# Shaping a nanobody against a fibrillin-domain protein

An aspartate sits in a loop of the target, and the starting nanobody gathers an asparagine, a tyrosine and an arginine around it. The target is the plastid lipid-associated protein/fibrillin conserved domain-containing protein of Prochlorococcus marinus, or possibly one domain of it. All structures and binding outcomes here are computed, and none is measured.

Target sequence: MIKLSEFESAVDIPNQFERLMGVWELRWSSSKSPVLNYSPLLNNFQILDLDKSRALNFLSPKGFLGKLLSTNILAKLDIIDQKRINVTFEKAGIIGPQVFGKNMVFLSEIKTAQTGWLDTTVLTDKLRVCRGYKGTTFALLKREDLLIADFFNPINN

Starting nanobody: QVQLVESGGGLVQPGGSLRLSCAASGFTGNLRNMGWYRQAPGKQRELVARFFSNGATLYADSVKGRFTISGDNAKNTVYLQMNSLKPEDTAVYYCNAVFDGPSINDDVDEYWGQGTQVTVSS

Predicted starting complex, target first:
Amino acid sequence: MIKLSEFESAVDIPNQFERLMGVWELRWSSSKSPVLNYSPLLNNFQILDLDKSRALNFLSPKGFLGKLLSTNILAKLDIIDQKRINVTFEKAGIIGPQVFGKNMVFLSEIKTAQTGWLDTTVLTDKLRVCRGYKGTTFALLKREDLLIADFFNPINN
Amino acid sequence: QVQLVESGGGLVQPGGSLRLSCAASGFTGNLRNMGWYRQAPGKQRELVARFFSNGATLYADSVKGRFTISGDNAKNTVYLQMNSLKPEDTAVYYCNAVFDGPSINDDVDEYWGQGTQVTVSS
Repeated sequence: MIKLSEFESAVDIPNQFERLMGVWELRWSSSKSPVLNYSPLLNNFQILDLDKSRALNFLSPKGFLGKLLSTNILAKLDIIDQKRINVTFEKAGIIGPQVFGKNMVFLSEIKTAQTGWLDTTVLTDKLRVCRGYKGTTFALLKREDLLIADFFNPINN
Repeated sequence: QVQLVESGGGLVQPGGSLRLSCAASGFTGNLRNMGWYRQAPGKQRELVARFFSNGATLYADSVKGRFTISGDNAKNTVYLQMNSLKPEDTAVYYCNAVFDGPSINDDVDEYWGQGTQVTVSS
């Protein structure tokens, strides 16, 4: 019988940094909330940019509308141990279309700074399973066709 | 003005060692992490190692076990001890530091050093 603890003991984020870093598409969660679970009409991504201590929760419609606007939650990442990263939510808002070569950015600080965490229970080159501090389990697939910079550049323009 | 002062590069034979340092000054924000990227001719710049303000470290697979990053938070300085150097480690090594962003529209504030050449050849 394979126990969850045996999968978690194989996870070693400090030594698996390149595997963890990237764009992760949410494919399933234990949440009943539509925005925290898979939908065929939405792009729902977790972007982990660990070398800059930052992350982005990204949600947009698929297709043309998704090219015009997205909702974004920016967070600071801290590596805690072999499986845990702390996630401190800093800003949230909407990134809109470009005007004069710059995206319209409407971000607000999250006034009650909340630090959550994600415990990684499975990490392969393509699959990530993690458990959040509120008990939700997330299953994500890596999008090697998507670049981290494409999600952050519109915010920092 | 933020400045990153790099030192410690040079020419070394395979199997040799070098120690790089990078000191950050002139900043007012909180440091998130510092570390090194490298770029060889004709190749993309790649991550080497990062030292986080909480003491955590990260390494690229290509340098694990051979390179060690450490930091002195009191001096805002990081050190890269490079052991068992190979010809494929030949590159310009760039110090990079990441701070909290200064405004609502900036997620991080990032700075680069000028680079230091490391050459490993027999």

That aspartate is the target's Asp51. Numbering runs sequentially along each chain, without an antibody scheme. Every mutation is in the binder, and each design is compared with the working design, the best so far.

## 1. Position 58

Q: What happens when CDR2's leucine 58 changes to isoleucine?

A: The design ranks higher and becomes the working design. Leu58 rests on the target's Pro14, Phe17 and Ile79, while Ile58 keeps only Pro14 and Phe17. Its branched shape may suit that hydrophobic patch, though the contacts alone do not explain the gain.

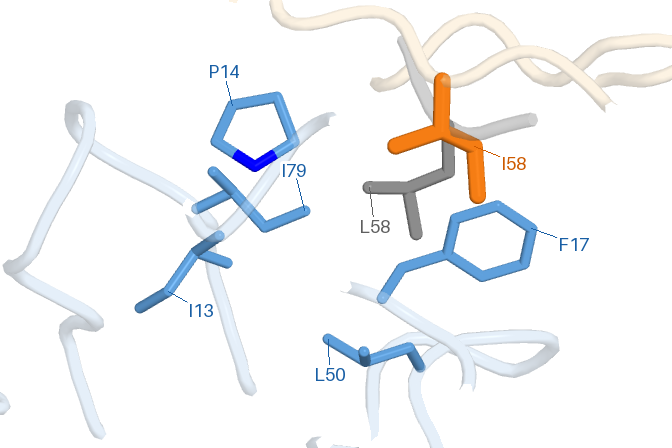
Leucine 58 to isoleucine near target Pro14, Phe17 and Ile79, with the old side chain gray, the new one orange and target residues blue. These views use one predicted model apiece and draw its polar contacts as dashes; only those that persist from model to model count as bonds in the text.

## 2. Positions 54, 98 and 104

Q: What comes of asparagine 54 to arginine, valine 98 to aspartate and isoleucine 104 to proline?

A: It ranks far lower, with no reliable placement on the target. In the working design, CDR2's Asn54 hydrogen-bonds to the backbone of target Ile79. In CDR3, Val98 touches target Lys52, and Ile104 lies along Leu107 to Glu109 while bonding through its backbone to Lys91. Proline lacks a backbone NH and could disturb that pairing, but any of the mutations may be responsible.

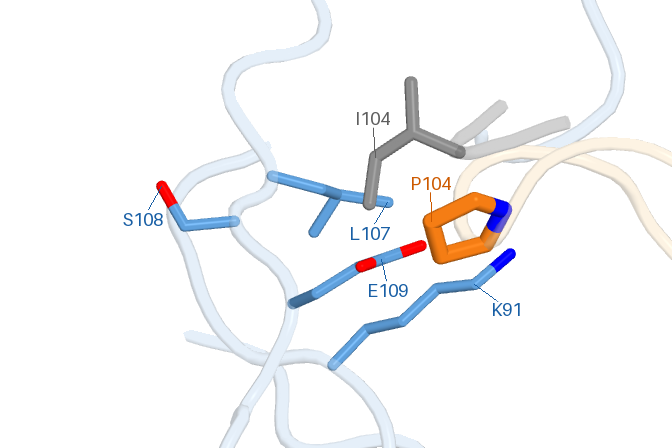
Isoleucine 104 to proline, overlaid on the working design's pose beside target Lys91, Leu107, Ser108 and Glu109.

## 3. Positions 30 and 58

Q: How does asparagine 30 to glycine fare with isoleucine 58 to leucine?

A: Computed binding goes down. Position 30 in CDR1 makes no lasting target contact either way, while Leu58 keeps target Phe17 but loses Pro14. This agrees with design 1, although the glycine may contribute.

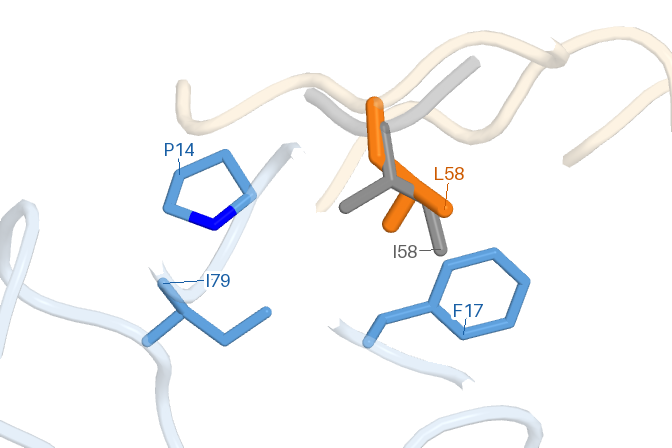
Isoleucine 58 to leucine beside target Pro14, Phe17 and Ile79.

## 4. Position 110

Q: What follows from glutamate 110 to glycine?

A: Computed binding drops steeply, and the pose becomes uncertain. Glu110 in CDR3 forms a salt bridge with target Lys52. Glycine removes the charge and adds flexibility, so the bridge, the loop's shape or both probably matter.

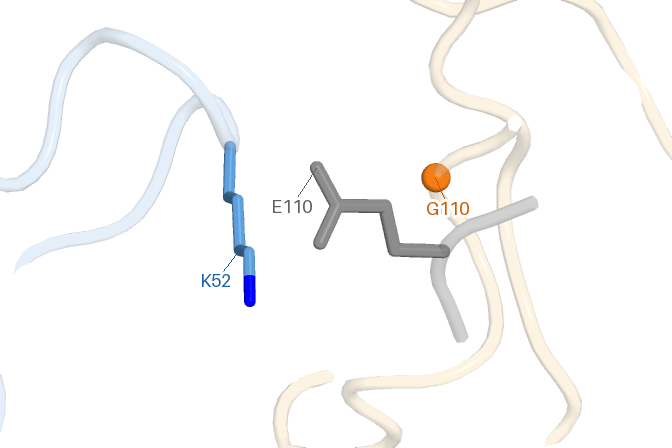
Glutamate 110 to glycine beside target Lys52.

## 5. Position 54

Q: Where does asparagine 54 to isoleucine rank?

A: It ranks lower. Ile54 leans on target Asp78 and Ile80, and binder Phe52 reaches target Phe17, but the hydrogen bond to Ile79's backbone disappears. The added packing apparently cannot replace it.

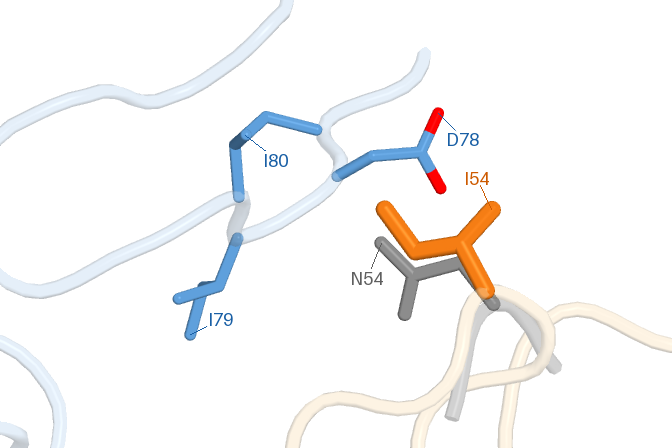
Asparagine 54 to isoleucine beside target Asp78, Ile79 and Ile80.

## 6. Positions 54, 56 and 57

Q: What about asparagine 54 to tryptophan, alanine 56 to lysine and threonine 57 to arginine, all in CDR2?

A: The design ranks much lower. Trp54 exchanges the Ile79 backbone bond for one to target Asp78 and packs against both residues. Position 56 shifts from target Ile79 to Pro14, and position 57 loses its faint touch on Pro14. Binder Asp107, over in CDR3, also releases target Asn156, suggesting that the bulkier loop shifts the wider interface.

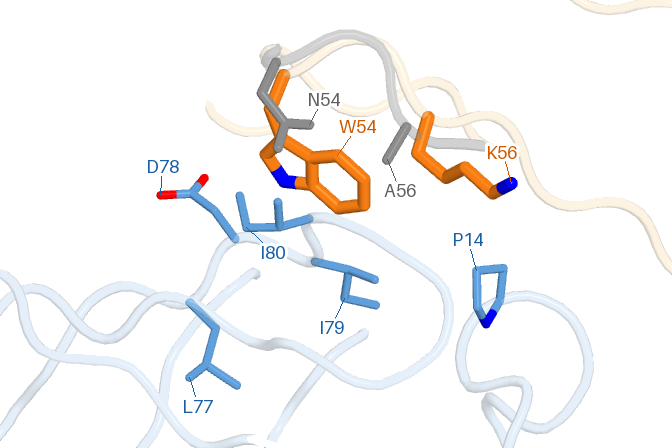
Asparagine 54 to tryptophan and alanine 56 to lysine near target Pro14, Asp78 and Ile79.

## 7. Positions 32, 52 and 110

Q: What results from arginine 32 to leucine, phenylalanine 52 to isoleucine and glutamate 110 to lysine?

A: Computed binding falls sharply, leaving no dependable pose. CDR1's Arg32 normally pairs with target Glu90, bonds to Ser53's backbone and lies against Lys76, while CDR2's Phe52 covers target Ile79. Leucine cannot make those polar links, and Lys110 would face the like-charged target Lys52. Design 4 suggests that losing Glu110 could suffice.

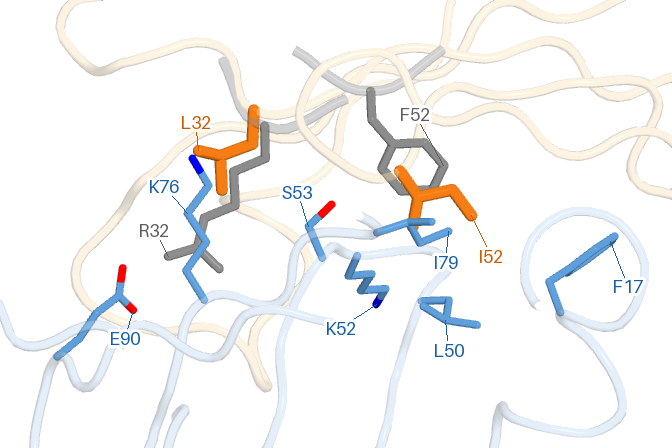
Arginine 32 to leucine and phenylalanine 52 to isoleucine, overlaid on the working design's pose near target Ser53, Lys76, Ile79 and Glu90.

## 8. Position 54

Q: How does asparagine 54 to tyrosine compare?

A: Computed binding goes down. The ring settles against target Asp78, and binder Phe52 again reaches target Phe17, but the Ile79 backbone bond is gone. Asparagine's short amide seems better suited to that backbone.

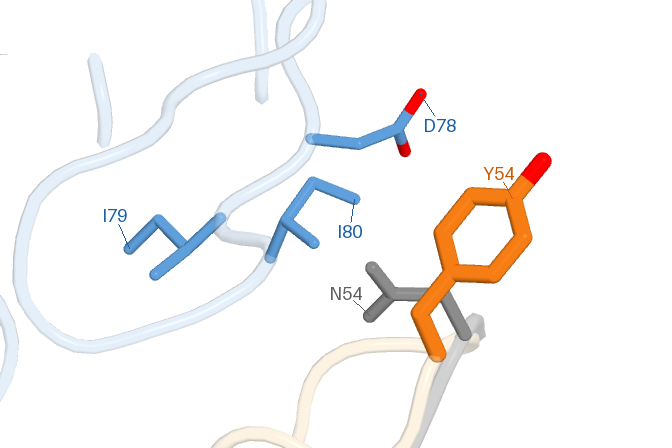
Asparagine 54 to tyrosine beside target Asp78, Ile79 and Ile80.

## 9. Positions 52 and 107

Q: What do phenylalanine 52 to tyrosine and aspartate 107 to valine do together?

A: Computed binding goes up, and both join the working design. Tyr52 still covers target Ile79, now also touching Leu50 and hydrogen-bonding to its backbone. In CDR3, Val107 gives up aspartate's salt bridge with target Arg54 and bonds to Asn156, but stays against Arg54 and Leu74 and adds Phe152 and Ile155. Either the new hydroxyl or the hydrophobic packing could explain the gain.

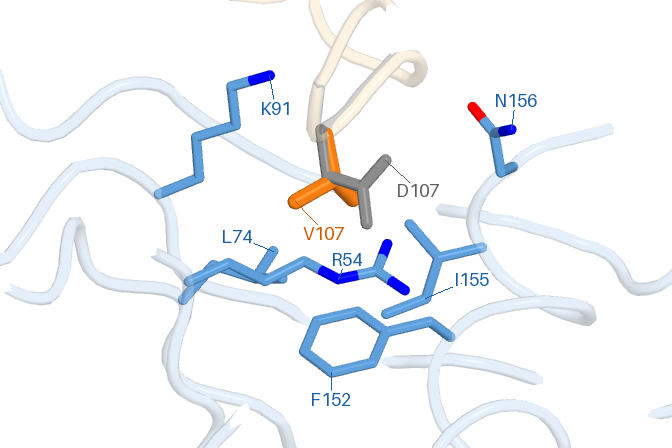
Aspartate 107 to valine among target Arg54, Leu74, Phe152, Ile155 and Asn156.

## 10. Positions 50 and 103

Q: How do arginine 50 to glutamine and serine 103 to isoleucine fare?

A: This design ranks far lower. In CDR2, Gln50 keeps arginine's bond to the backbone of target Asp51 but loses its salt bridge and packing there. In CDR3, Ile103 retains the backbone bond to target Lys91 and adds contact with Glu109, while neighbouring Ile104 slips off target Lys91 and Leu107. Both regions may share the cost.

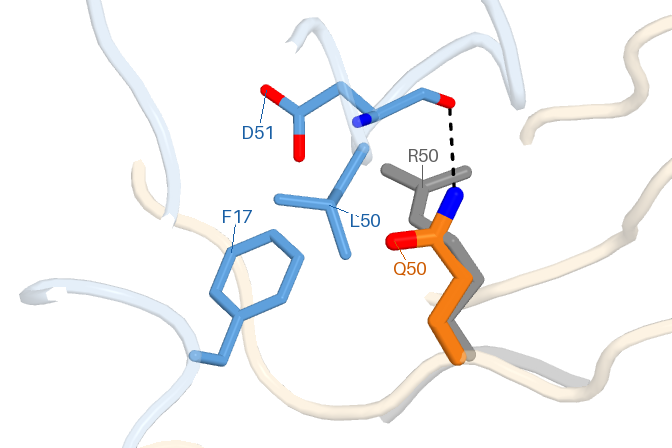
Arginine 50 to glutamine near target Phe17, Leu50 and Asp51.

## 11. Positions 50 and 106

Q: And arginine 50 to isoleucine with aspartate 106 to threonine?

A: Computed binding holds about level, and the working design stays. Ile50 loses the polar links to target Asp51 but still packs against it. Thr106 in CDR3 keeps the backbone bond to target Lys91. Unless threonine compensates, covering Asp51 may matter more than pairing with its charge.

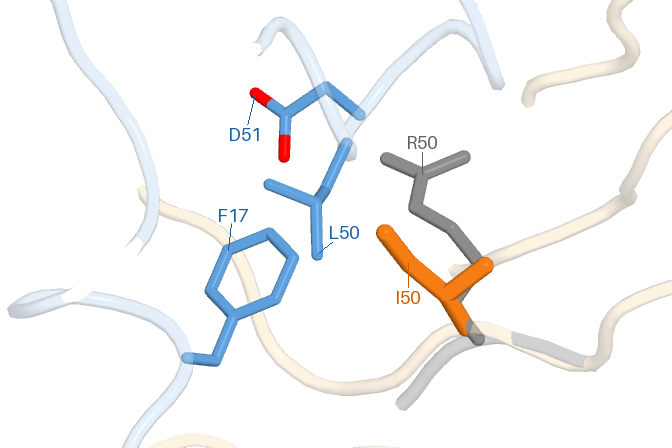
Arginine 50 to isoleucine near target Phe17, Leu50 and Asp51.

## 12. Positions 52 and 54

Q: What happens with tyrosine 52 to methionine and asparagine 54 to methionine?

A: The pair ranks lower. Met52 touches target Ile79 but leaves Leu50, and Met54 rests on target Asp78 and Ile80. Binder Ser53 gains a hydrogen bond to Asp78, which seemingly cannot offset the lost bonds to the Leu50 and Ile79 backbones.

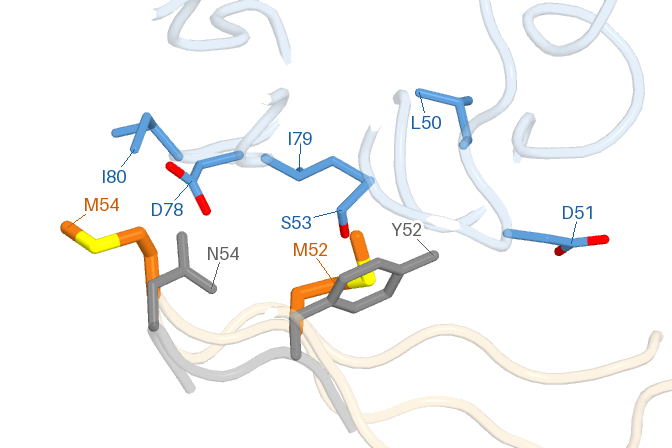
Tyrosine 52 to methionine and asparagine 54 to methionine near target Leu50, Asp78, Ile79 and Ile80.

## 13. Position 102

Q: What is the effect of proline 102 to glycine?

A: The ranking is essentially unchanged, so Pro102 stays. Neither residue maintains contact with the target, and this part of CDR3 appears to tolerate extra flexibility.

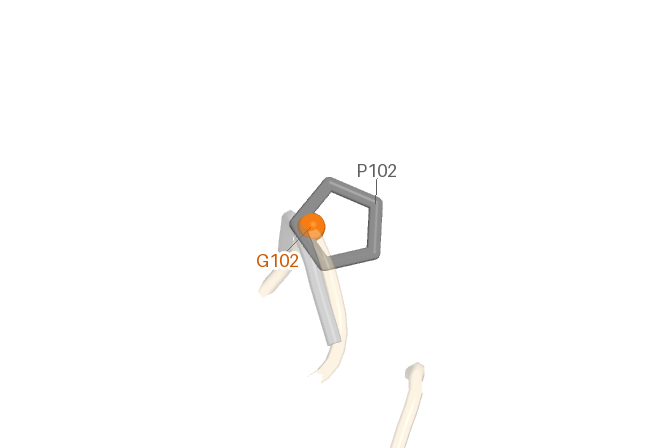
Proline 102 to glycine, with no target residue near enough to draw.

## 14. Positions 32, 50 and 58

Q: Where do arginine 32 to tyrosine, arginine 50 to asparagine and isoleucine 58 to threonine lead?

A: Computed binding goes far down, and no convincing pose emerges. The mutations remove the charges facing target Glu90 and Asp51 and put a polar group where isoleucine meets target Pro14 and Phe17. Their separate effects are unknown.

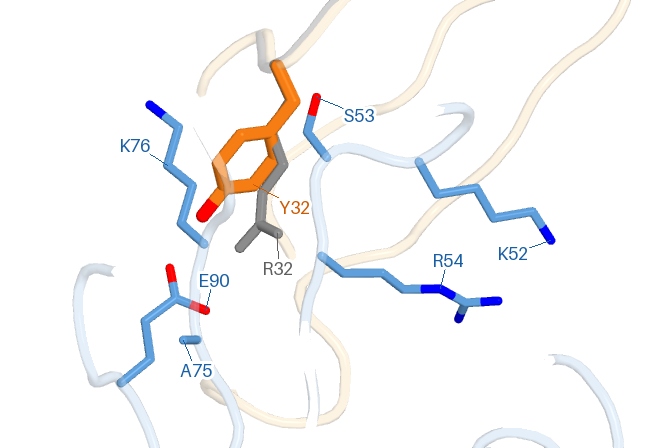
Arginine 32 to tyrosine, overlaid on the working design's pose near target Ser53, Lys76 and Glu90.

## 15. Positions 56, 104 and 107

Q: What comes of alanine 56 to isoleucine, isoleucine 104 to leucine and valine 107 to arginine?

A: It ranks higher, and all three enter the working design. Ile56 packs against target Ile79, which alanine only grazes, while Tyr52 loses its packing. Leu104 keeps its backbone bond to target Lys91 but sheds isoleucine's packing. Arg107 leaves target Arg54, Phe152 and Ile155, stays on Leu74 and forms salt bridges with Glu90 and Glu109. Binder Asn105 also gains bonds to target Lys91 and Ile155. Charge matching is a plausible benefit, but no mutation is isolated.

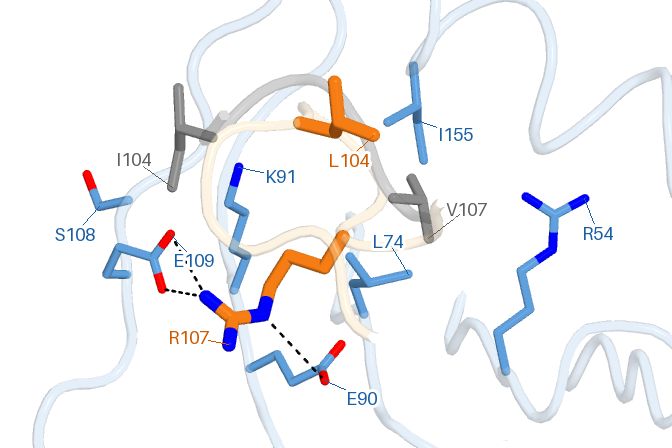
Valine 107 to arginine and isoleucine 104 to leucine near target Leu74, Glu90, Lys91 and Glu109.

## 16. Position 50

Q: What does arginine 50 to glutamine do alone?

A: Computed binding goes down. Gln50 again keeps only the bond to target Asp51's backbone, even as binder Tyr37, in the framework, engages that aspartate. Since isoleucine is tolerated in design 11, lost packing may matter alongside lost charge.

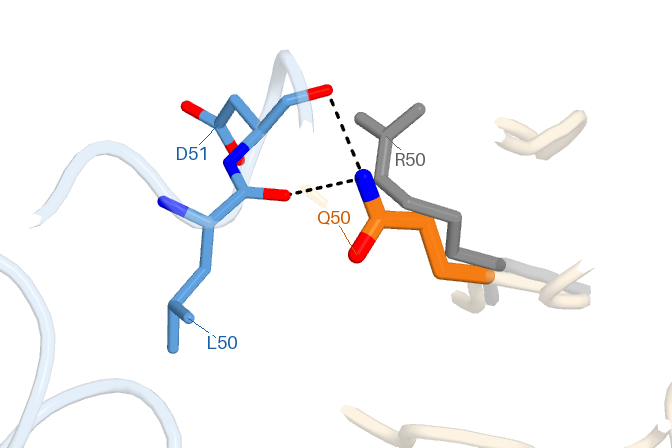
Arginine 50 to glutamine beside target Leu50 and Asp51.

## 17. Positions 32 and 52

Q: How does arginine 32 to leucine rank with tyrosine 52 to valine?

A: It ranks far lower, and its placement is unresolved. The new side chains cannot reproduce Arg32's links to target Lys52, Ser53 and Glu90 or Tyr52's bond to target Leu50. Every design replacing Arg32 loses its pose, though each carries other mutations too.

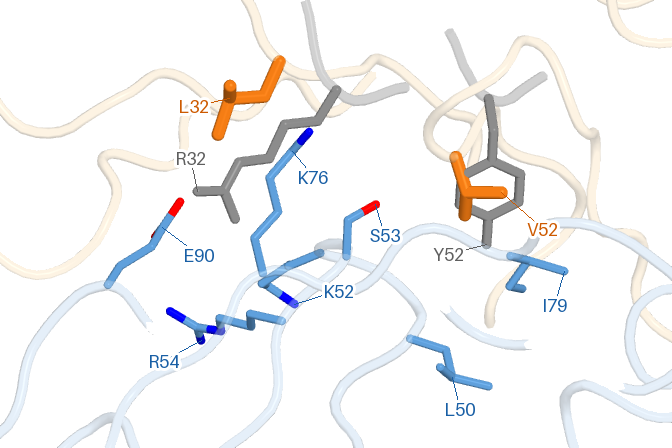
Arginine 32 to leucine and tyrosine 52 to valine near target Leu50, Ser53, Lys76 and Glu90.

## What this target favors

Design 15 is the best overall, ranking far above the start with a confidently predicted interface. It carries the new binder residues Tyr52, Ile56, Ile58, Leu104 and Arg107.

Final nanobody: QVQLVESGGGLVQPGGSLRLSCAASGFTGNLRNMGWYRQAPGKQRELVARFYSNGITIYADSVKGRFTISGDNAKNTVYLQMNSLKPEDTAVYYCNAVFDGPSLNDRVDEYWGQGTQVTVSS

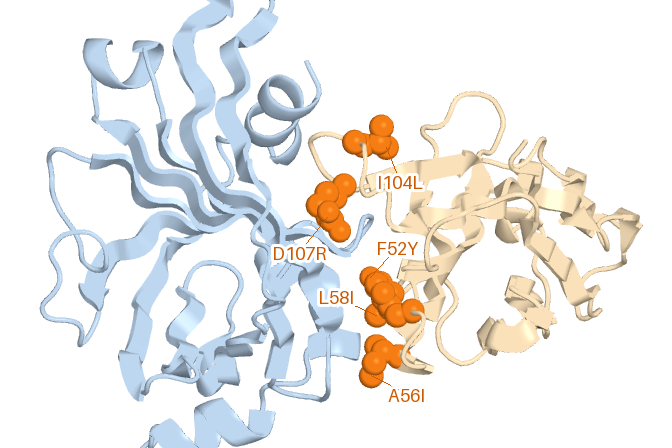
The final complex, with the target pale blue, the binder pale orange and side chains that differ from the start as orange spheres.

The predictions favor complementary charges: binder Glu110 facing target Lys52 and, less directly tested, Arg32 and Arg107 facing target Glu90, with Arg107 also reaching Glu109. Binder position 50 seems to need a side chain that covers target Asp51, such as arginine or perhaps isoleucine.

They also favor binder Asn54 and Tyr52 bonding to the target's backbone at Ile79 and Leu50, and CDR3's backbone holding target Lys91. For the hydrophobic patch of target Pro14, Phe17 and Ile79, they prefer isoleucine at binder position 58 and possibly 56.

The changes to avoid, by these predictions, are bulky or hydrophobic replacements for binder Asn54, glutamine at 50, loss of Glu110 and probably loss of Arg32.